Shaping a minibinder against a VRR-NUC domain

The binder covers a surface of helices, loops and a little strand, where hydrophobic side chains lie among charged ones. The target is a VRR-NUC domain-containing protein from Caudoviricetes, and the binder has 65 residues and two helices. All structures and outcomes here are computed, not measured.

Target sequence: MRAAKVDANQKEIVEALRKIGCTVQILSSVGKGCPDILIGFRGSNYLAELKDGKKPKSEQKLTPDQVKWHSLWNGQVNVINSVEDAIKLVNK

Starting binder: MNLLNKLTPEQNKEFDKKVAKVLDEKEKELAKKGGKKGKAREELTKKFMAKFQAIRAEFEKAAAQ

A model of the two together, with the target as the first chain:
Amino acid sequence: MRAAKVDANQKEIVEALRKIGCTVQILSSVGKGCPDILIGFRGSNYLAELKDGKKPKSEQKLTPDQVKWHSLWNGQVNVINSVEDAIKLVNK
Amino acid sequence: MNLLNKLTPEQNKEFDKKVAKVLDEKEKELAKKGGKKGKAREELTKKFMAKFQAIRAEFEKAAAQ
Repeated sequence: MRAAKVDANQKEIVEALRKIGCTVQILSSVGKGCPDILIGFRGSNYLAELKDGKKPKSEQKLTPDQVKWHSLWNGQVNVINSVEDAIKLVNK
Repeated sequence: MNLLNKLTPEQNKEFDKKVAKVLDEKEKELAKKGGKKGKAREELTKKFMAKFQAIRAEFEKAAAQ
């Protein structure tokens, strides 16, 4: 199988964002630490890395590639771990 | 065409206010339940999402007029 497999947590978050009126572009296949999704809502863009808040904190850490990508990016990058985090992010 | 992109600044302020109220309501309900997991959390998420979708519908309708 060559298709990227979206985990259940990412699917839940993306579905919730779309339901509230966001557009969402999946970026997971880009790799090399790139955030998982790009979100558009009410004229703003958000880059977000998705972590599973149901897992232990040690499994929610950024990988070395993600740490590098986040440190080199000259814009905002967010980490969200639940539907609630996602809704708070796009409604600051 | 995304109607929510057409909201006026005042409509966006009201949208934000209503969303904040729903989020605060959910936080209070979680505190009462002692941070329950599983089905109780899922049902609360469904209730919360329904309220947020109602806000979206209200403001999309307003933007279309």

1. Problem: Binder Lys26, in helix 1, forms a salt bridge with target Glu84, while Phe52, in helix 2, rests on target Ile20 and Ile87. What do Lys26Tyr and Phe52Gln do? Solution: Predicted affinity increases, and both edits stay. The pose shifts, Tyr26 only grazes the target, and Gln52 lies against Ile20, hydrogen-bonding to its backbone. That bond may contribute, but the edits cannot be separated.

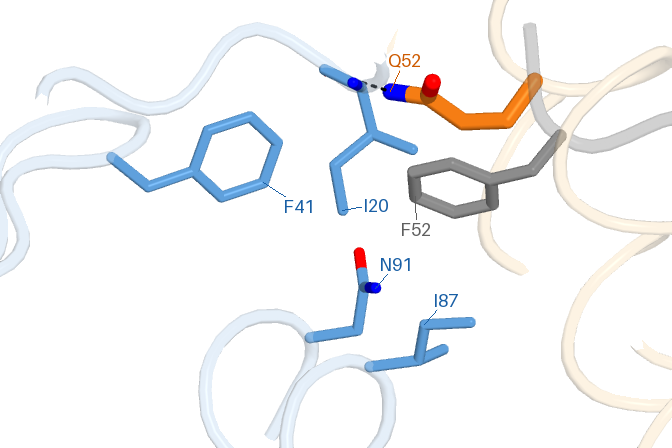
Phe52Gln with target Ile20, Phe41, Ile87 and Asn91; in close-ups the old side chain is gray, the new orange and the target blue. Here and below, any dashes link polar atoms that lie close in one sampled model; the description keeps to bonds found in a majority of the models.

2. Problem: Binder Leu23, in helix 1, now touches target Asn91. How does Leu23Phe fare? Solution: Computed binding goes up, and the edit is kept. Phe23 reaches target Ile87 and Lys88 as well as Asn91, so the broader ring probably covers this target helix better.

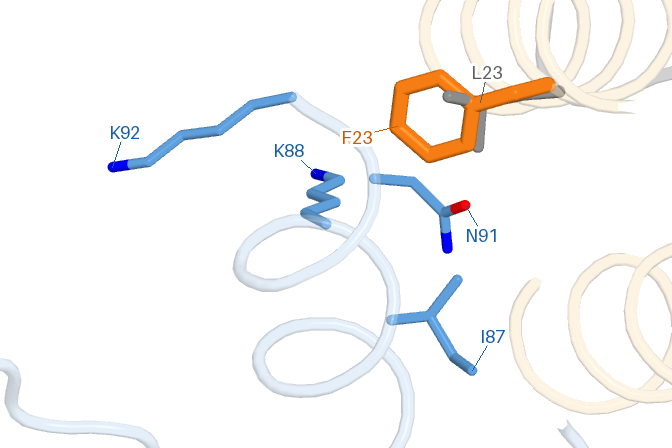
Leu23Phe with target Ile87, Lys88 and Asn91.

3. Problem: Binder Asn12, in helix 1, hydrogen-bonds to target Arg42; binder Glu42, in helix 2, has no lasting contact. What follows from Asn12Tyr and Glu42His? Solution: The pair is expected to hurt badly and is dropped. Tyr12 merely brushes target Arg42 and Gly43, and His42 finds no steady partner. Lost hydrogen bonds, from binder Asn12 and Gln52, may be responsible.

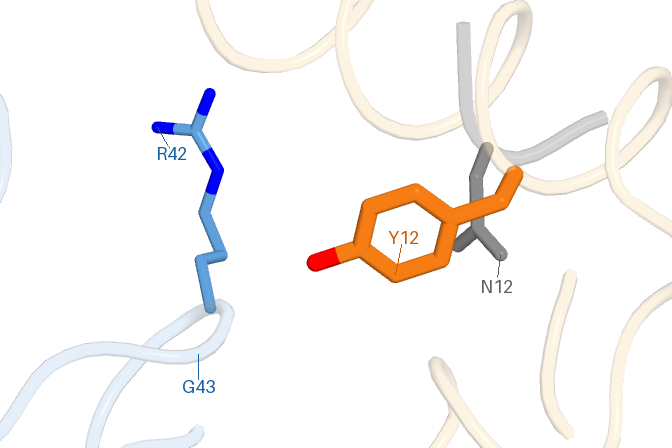
Asn12Tyr with target Arg42 and Gly43.

4. Problem: Binder Tyr26 and Thr45, on helices 1 and 2, both skim target Glu84 and Ile87, and Thr45 also skims Val83. What about Tyr26Asn with Thr45Glu? Solution: Predicted affinity decreases sharply, so neither stays. The binder cannot be placed reliably; repulsion between Glu45 and target Glu84 is one possible cause.

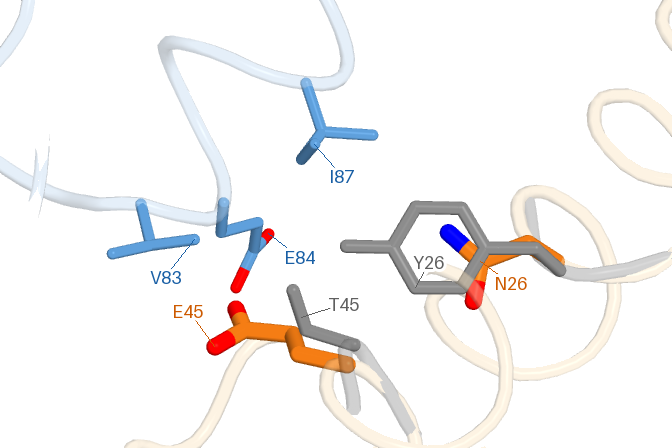
Thr45Glu and Tyr26Asn laid onto the earlier pose, with target Val83, Glu84 and Ile87.

5. Problem: Binder Gln52 touches target Ile20 and bonds to its backbone. What does Gln52Tyr change? Solution: Computed binding goes far down, and glutamine remains. Tyr52 keeps those contacts and adds target Phe41, while binder Gln53 leaves target Lys19. The contacts hardly explain so large a loss, though a rigid ring may fit poorly here.

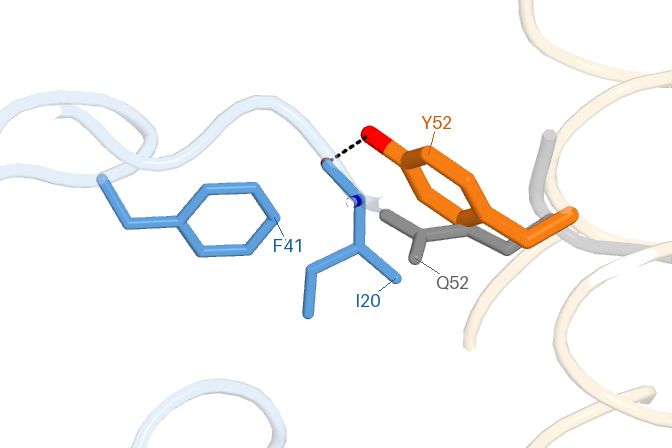
Gln52Tyr with target Ile20 and Phe41.

6. Problem: Binder Phe23 covers target Ile87, Lys88 and Asn91, and Gln52 holds target Ile20. How do Phe23Thr and Gln52Lys compare? Solution: This is expected to be a much weaker binder and is set aside. No dependable pose emerges. Threonine may cover too little, and lysine may bring charge into hydrophobic surroundings.

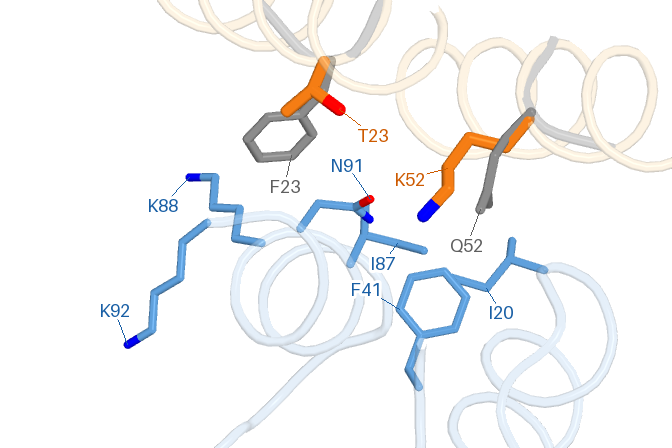
Gln52Lys and Phe23Thr on the earlier pose, with target Ile20, Phe41, Ile87, Lys88 and Asn91.

7. Problem: Binder Phe23 and Thr45 sit as before, and Met49, in helix 2, spans target Ala16, Lys19, Ile20 and Ile87. What comes of Phe23Trp, Thr45Leu and Met49Val? Solution: Together they are expected to help, giving the best design so far. Trp23 meets target Ile87, Leu45 covers target Val83 and Glu84, and Val49 retains only target Lys19. Binder Tyr26 now hydrogen-bonds to target Glu84, and binder Glu27 pairs with target Lys88. These gains plausibly outweigh the lost packing, though no single edit can take credit.

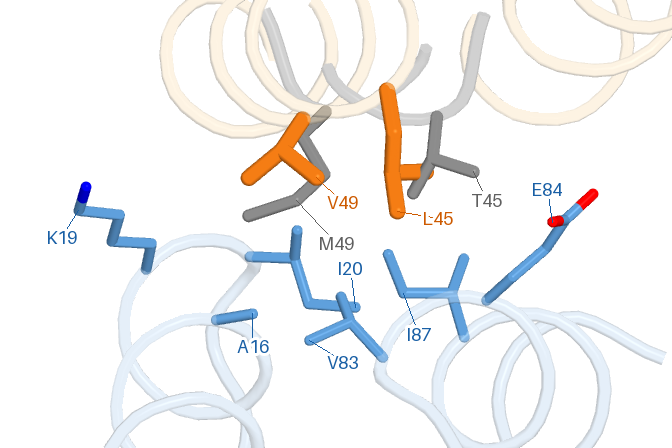
Met49Val and Thr45Leu with target Ala16, Lys19, Ile20, Val83, Glu84 and Ile87.

8. Problem: Binder Asp16 (helix 1) and Arg41 (helix 2) form salt bridges with target Arg42 and Glu84 respectively, and Leu45 covers target Val83 and Glu84. What happens with Asp16Asn, Arg41Asp and Leu45Glu? Solution: Computed binding drops steeply, and all are discarded. The pose is uncertain, perhaps because the edits remove complementary charges and put acids near target Glu84.

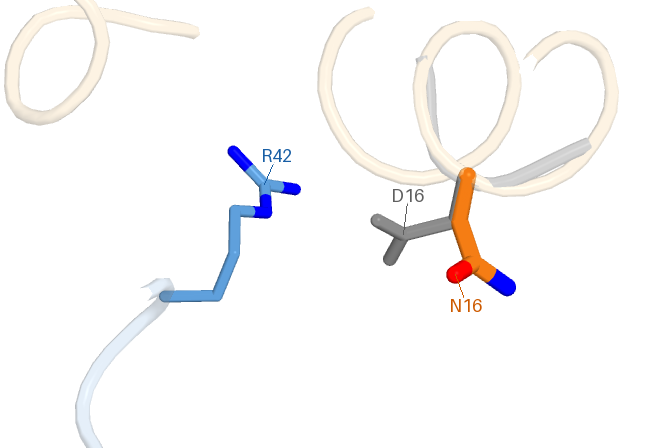
Asp16Asn on the earlier pose, with target Arg42.

9. Problem: Binder Asn12 still hydrogen-bonds to target Arg42. Does Asn12Gln make a difference? Solution: Predicted affinity decreases, so asparagine stays. Gln12 only grazes Arg42, and binder Glu27 loses its salt bridge. The amide is the same but one carbon farther out, which suggests that reach matters here.

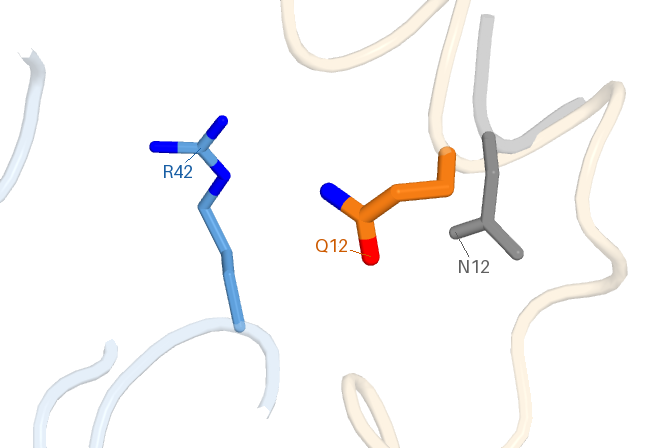
Asn12Gln with target Arg42.

10. Problem: Binder Leu4, in the opening loop, leans on target Arg42, and Tyr26 bonds to target Glu84. Binder Gln52, still against target Ile20, now hydrogen-bonds to target Asn91. What do Leu4Asn, Tyr26Leu and Gln52Ser bring? Solution: They are expected to hurt greatly and are not kept. No trustworthy placement results. Leucine cannot replace tyrosine's hydrogen bond and serine may be too short, either of which could contribute.

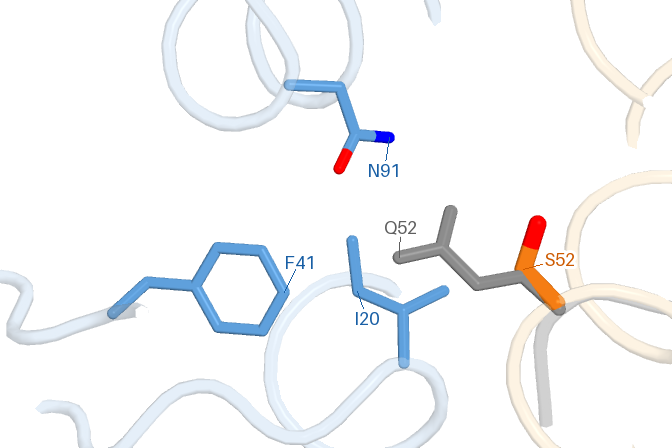
Gln52Ser on the earlier pose, with target Ile20, Phe41 and Asn91.

11. Problem: In that loop, binder Leu3 brushes target Arg42 while Leu4 rests against it. How do Leu3Ile and Leu4Arg fare? Solution: A far weaker binder is expected, and both leucines remain. The pose is different: Ile3 has no stable contact, and Arg4 bonds to the backbone of target Ser71 and Trp73 and touches Asn74. Repulsion from target Arg42 may disfavor the earlier arrangement.

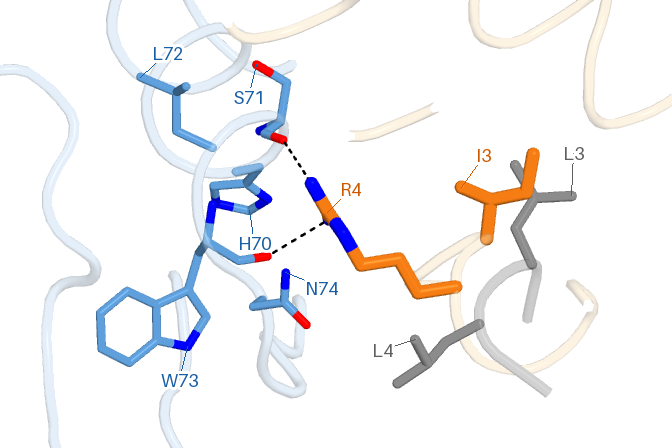
Leu4Arg and Leu3Ile, the old binder laid onto the new pose, with target Ser71, Trp73 and Asn74.

12. Problem: Binder Leu4 and Phe15 (helix 1) both contact target Arg42, and Leu45 lies over target Val83 and Glu84. What is the effect of Leu4Ile, Phe15Leu and Leu45Tyr? Solution: Predicted affinity decreases greatly, and none is retained. Without a reliable pose the cause is unclear, though shape may matter as well as hydrophobicity.

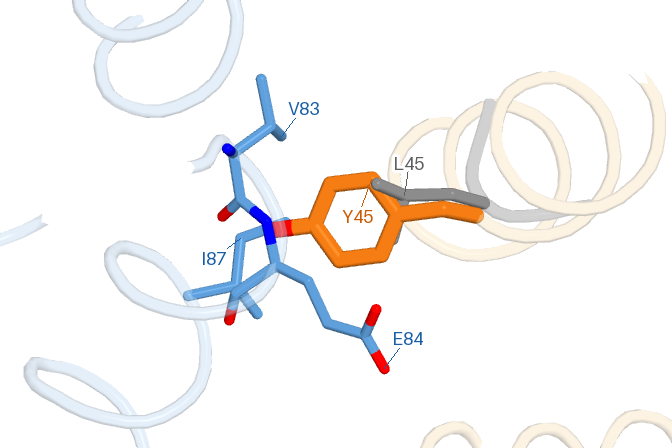
Leu45Tyr on the earlier pose, with target Val83, Glu84 and Ile87.

13. Problem: Binder Asn12 bonds to target Arg42, Glu27 (helix 1) pairs with target Lys88 close to Glu84, and Val49 touches target Lys19. What about Asn12Ile, Glu27Ser and Val49Phe? Solution: Computed binding goes down heavily, and the best design so far stands. In a shifted pose, Phe49 covers target Ala16, Lys19 and Ile20, but Ile12 scarcely reaches target Arg42 and Ser27 has no steady partner. The lost polar contacts probably outweigh the added packing.

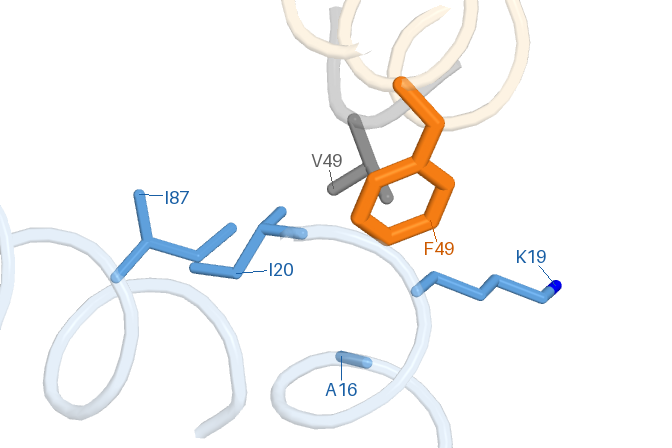
Val49Phe with target Ala16, Lys19, Ile20 and Ile87.

14. Problem: Binder Asp16 and Glu42 form salt bridges with target Arg42 and Lys54 respectively, while Leu30 (helix 1) skims target Glu84. Where do Asp16Gln, Leu30Phe and Glu42Arg lead? Solution: The set is expected to hurt severely and is dropped. The pose shifts, Gln16 merely rests on target Arg42, Phe30 has no lasting contact, and the binder's new arginine sits near target Lys54. Lost charge pairing is a likely cause.

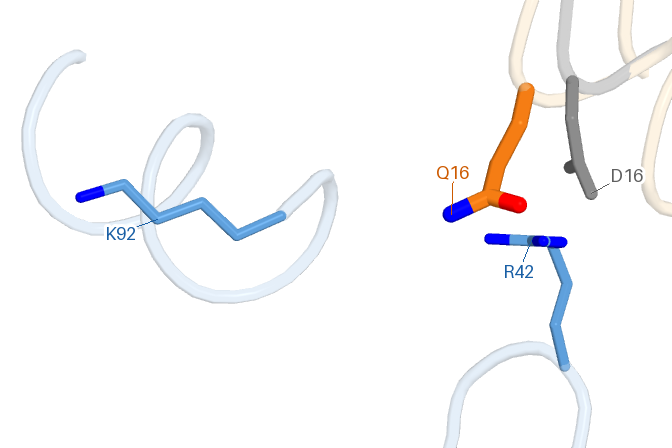
Asp16Gln with target Arg42 and Lys92.

15. Problem: Binder Val49 touches target Lys19, and Gln52 engages target Ile20 and Asn91. What do Val49Lys and Gln52Met do? Solution: Predicted affinity falls a long way, so neither is adopted. The placement is unresolved. Lys49 might repel target Lys19, and methionine lacks glutamine's hydrogen-bonding amide.

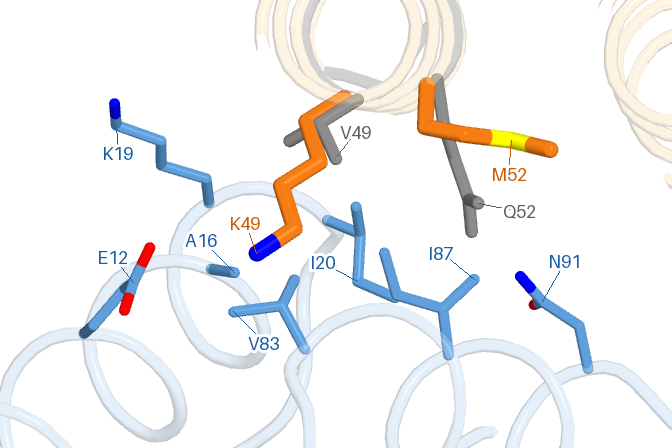
Gln52Met and Val49Lys on the earlier pose, with target Ala16, Lys19, Ile20 and Asn91.

16. Problem: Binder Arg56, in helix 2, bonds to the backbone of target Arg18 and Lys19 and touches Gly21. Binder Leu4 still meets target Arg42, and Gln52 target Ile20 and Asn91. How do Leu4Asn, Gln52Thr and Arg56Lys turn out? Solution: This variant is expected to be a much weaker binder and is rejected. No pose is convincing; lysine may fail to reproduce arginine's backbone bonds, but the other edits could matter as much.

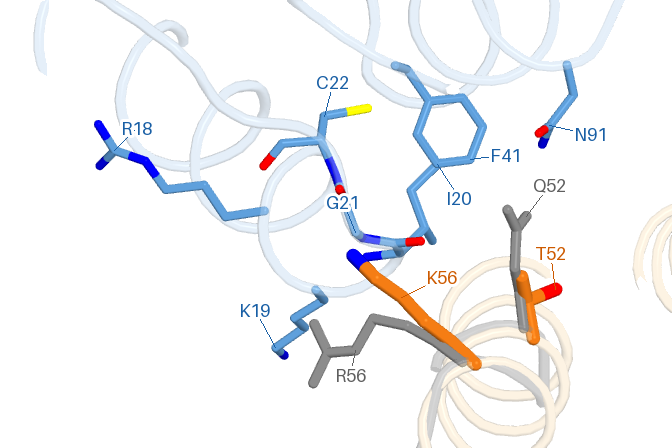
Arg56Lys and Gln52Thr on the earlier pose, with target Arg18, Lys19, Ile20, Gly21 and Asn91.

The best design overall comes from round 7 and carries Leu23Trp, Lys26Tyr, Thr45Leu, Met49Val and Phe52Gln. Its interface is confidently modelled, and its predicted binding is far better than the starting design's.

Final binder: MNLLNKLTPEQNKEFDKKVAKVWDEYEKELAKKGGKKGKAREELLKKFVAKQQAIRAEFEKAAAQ

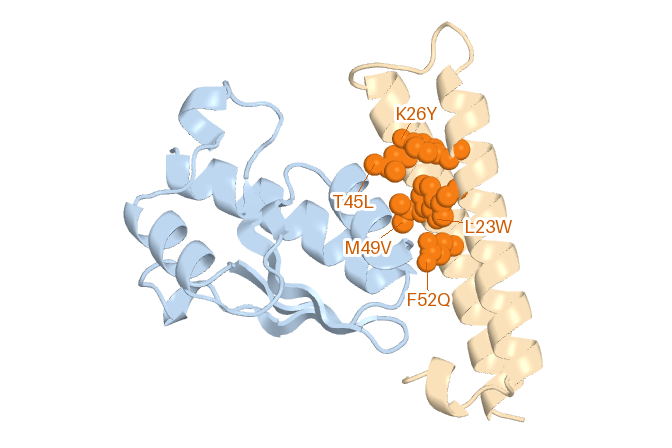
The final complex, target pale blue and binder pale orange, with side chains that differ from the start as orange spheres.

What does this target want? Around target Arg42, the predictions favor hydrophobic Leu4 and Phe15, acidic Asp16 and the short amide of Asn12. Along the target helix from Val83 to Asn91, they favor an aromatic ring at binder position 23 and leucine at 45, with binder Tyr26 and Arg41 engaging target Glu84. Binder Glu27 and Glu42 answer target Lys88 and Lys54. Near target Lys19 and Ile20, the favored design uses Val49, Gln52 and Gln53, with Arg56 holding the target backbone.

The predictions disfavor lengthening Asn12, placing tyrosine at binder position 52, giving up the salt bridge at 16, and adding acid at 45 or positive charge at 4 or 49. Only positions 12, 23 and 52 are tested alone; the other preferences are inferred from grouped edits and modelled contacts.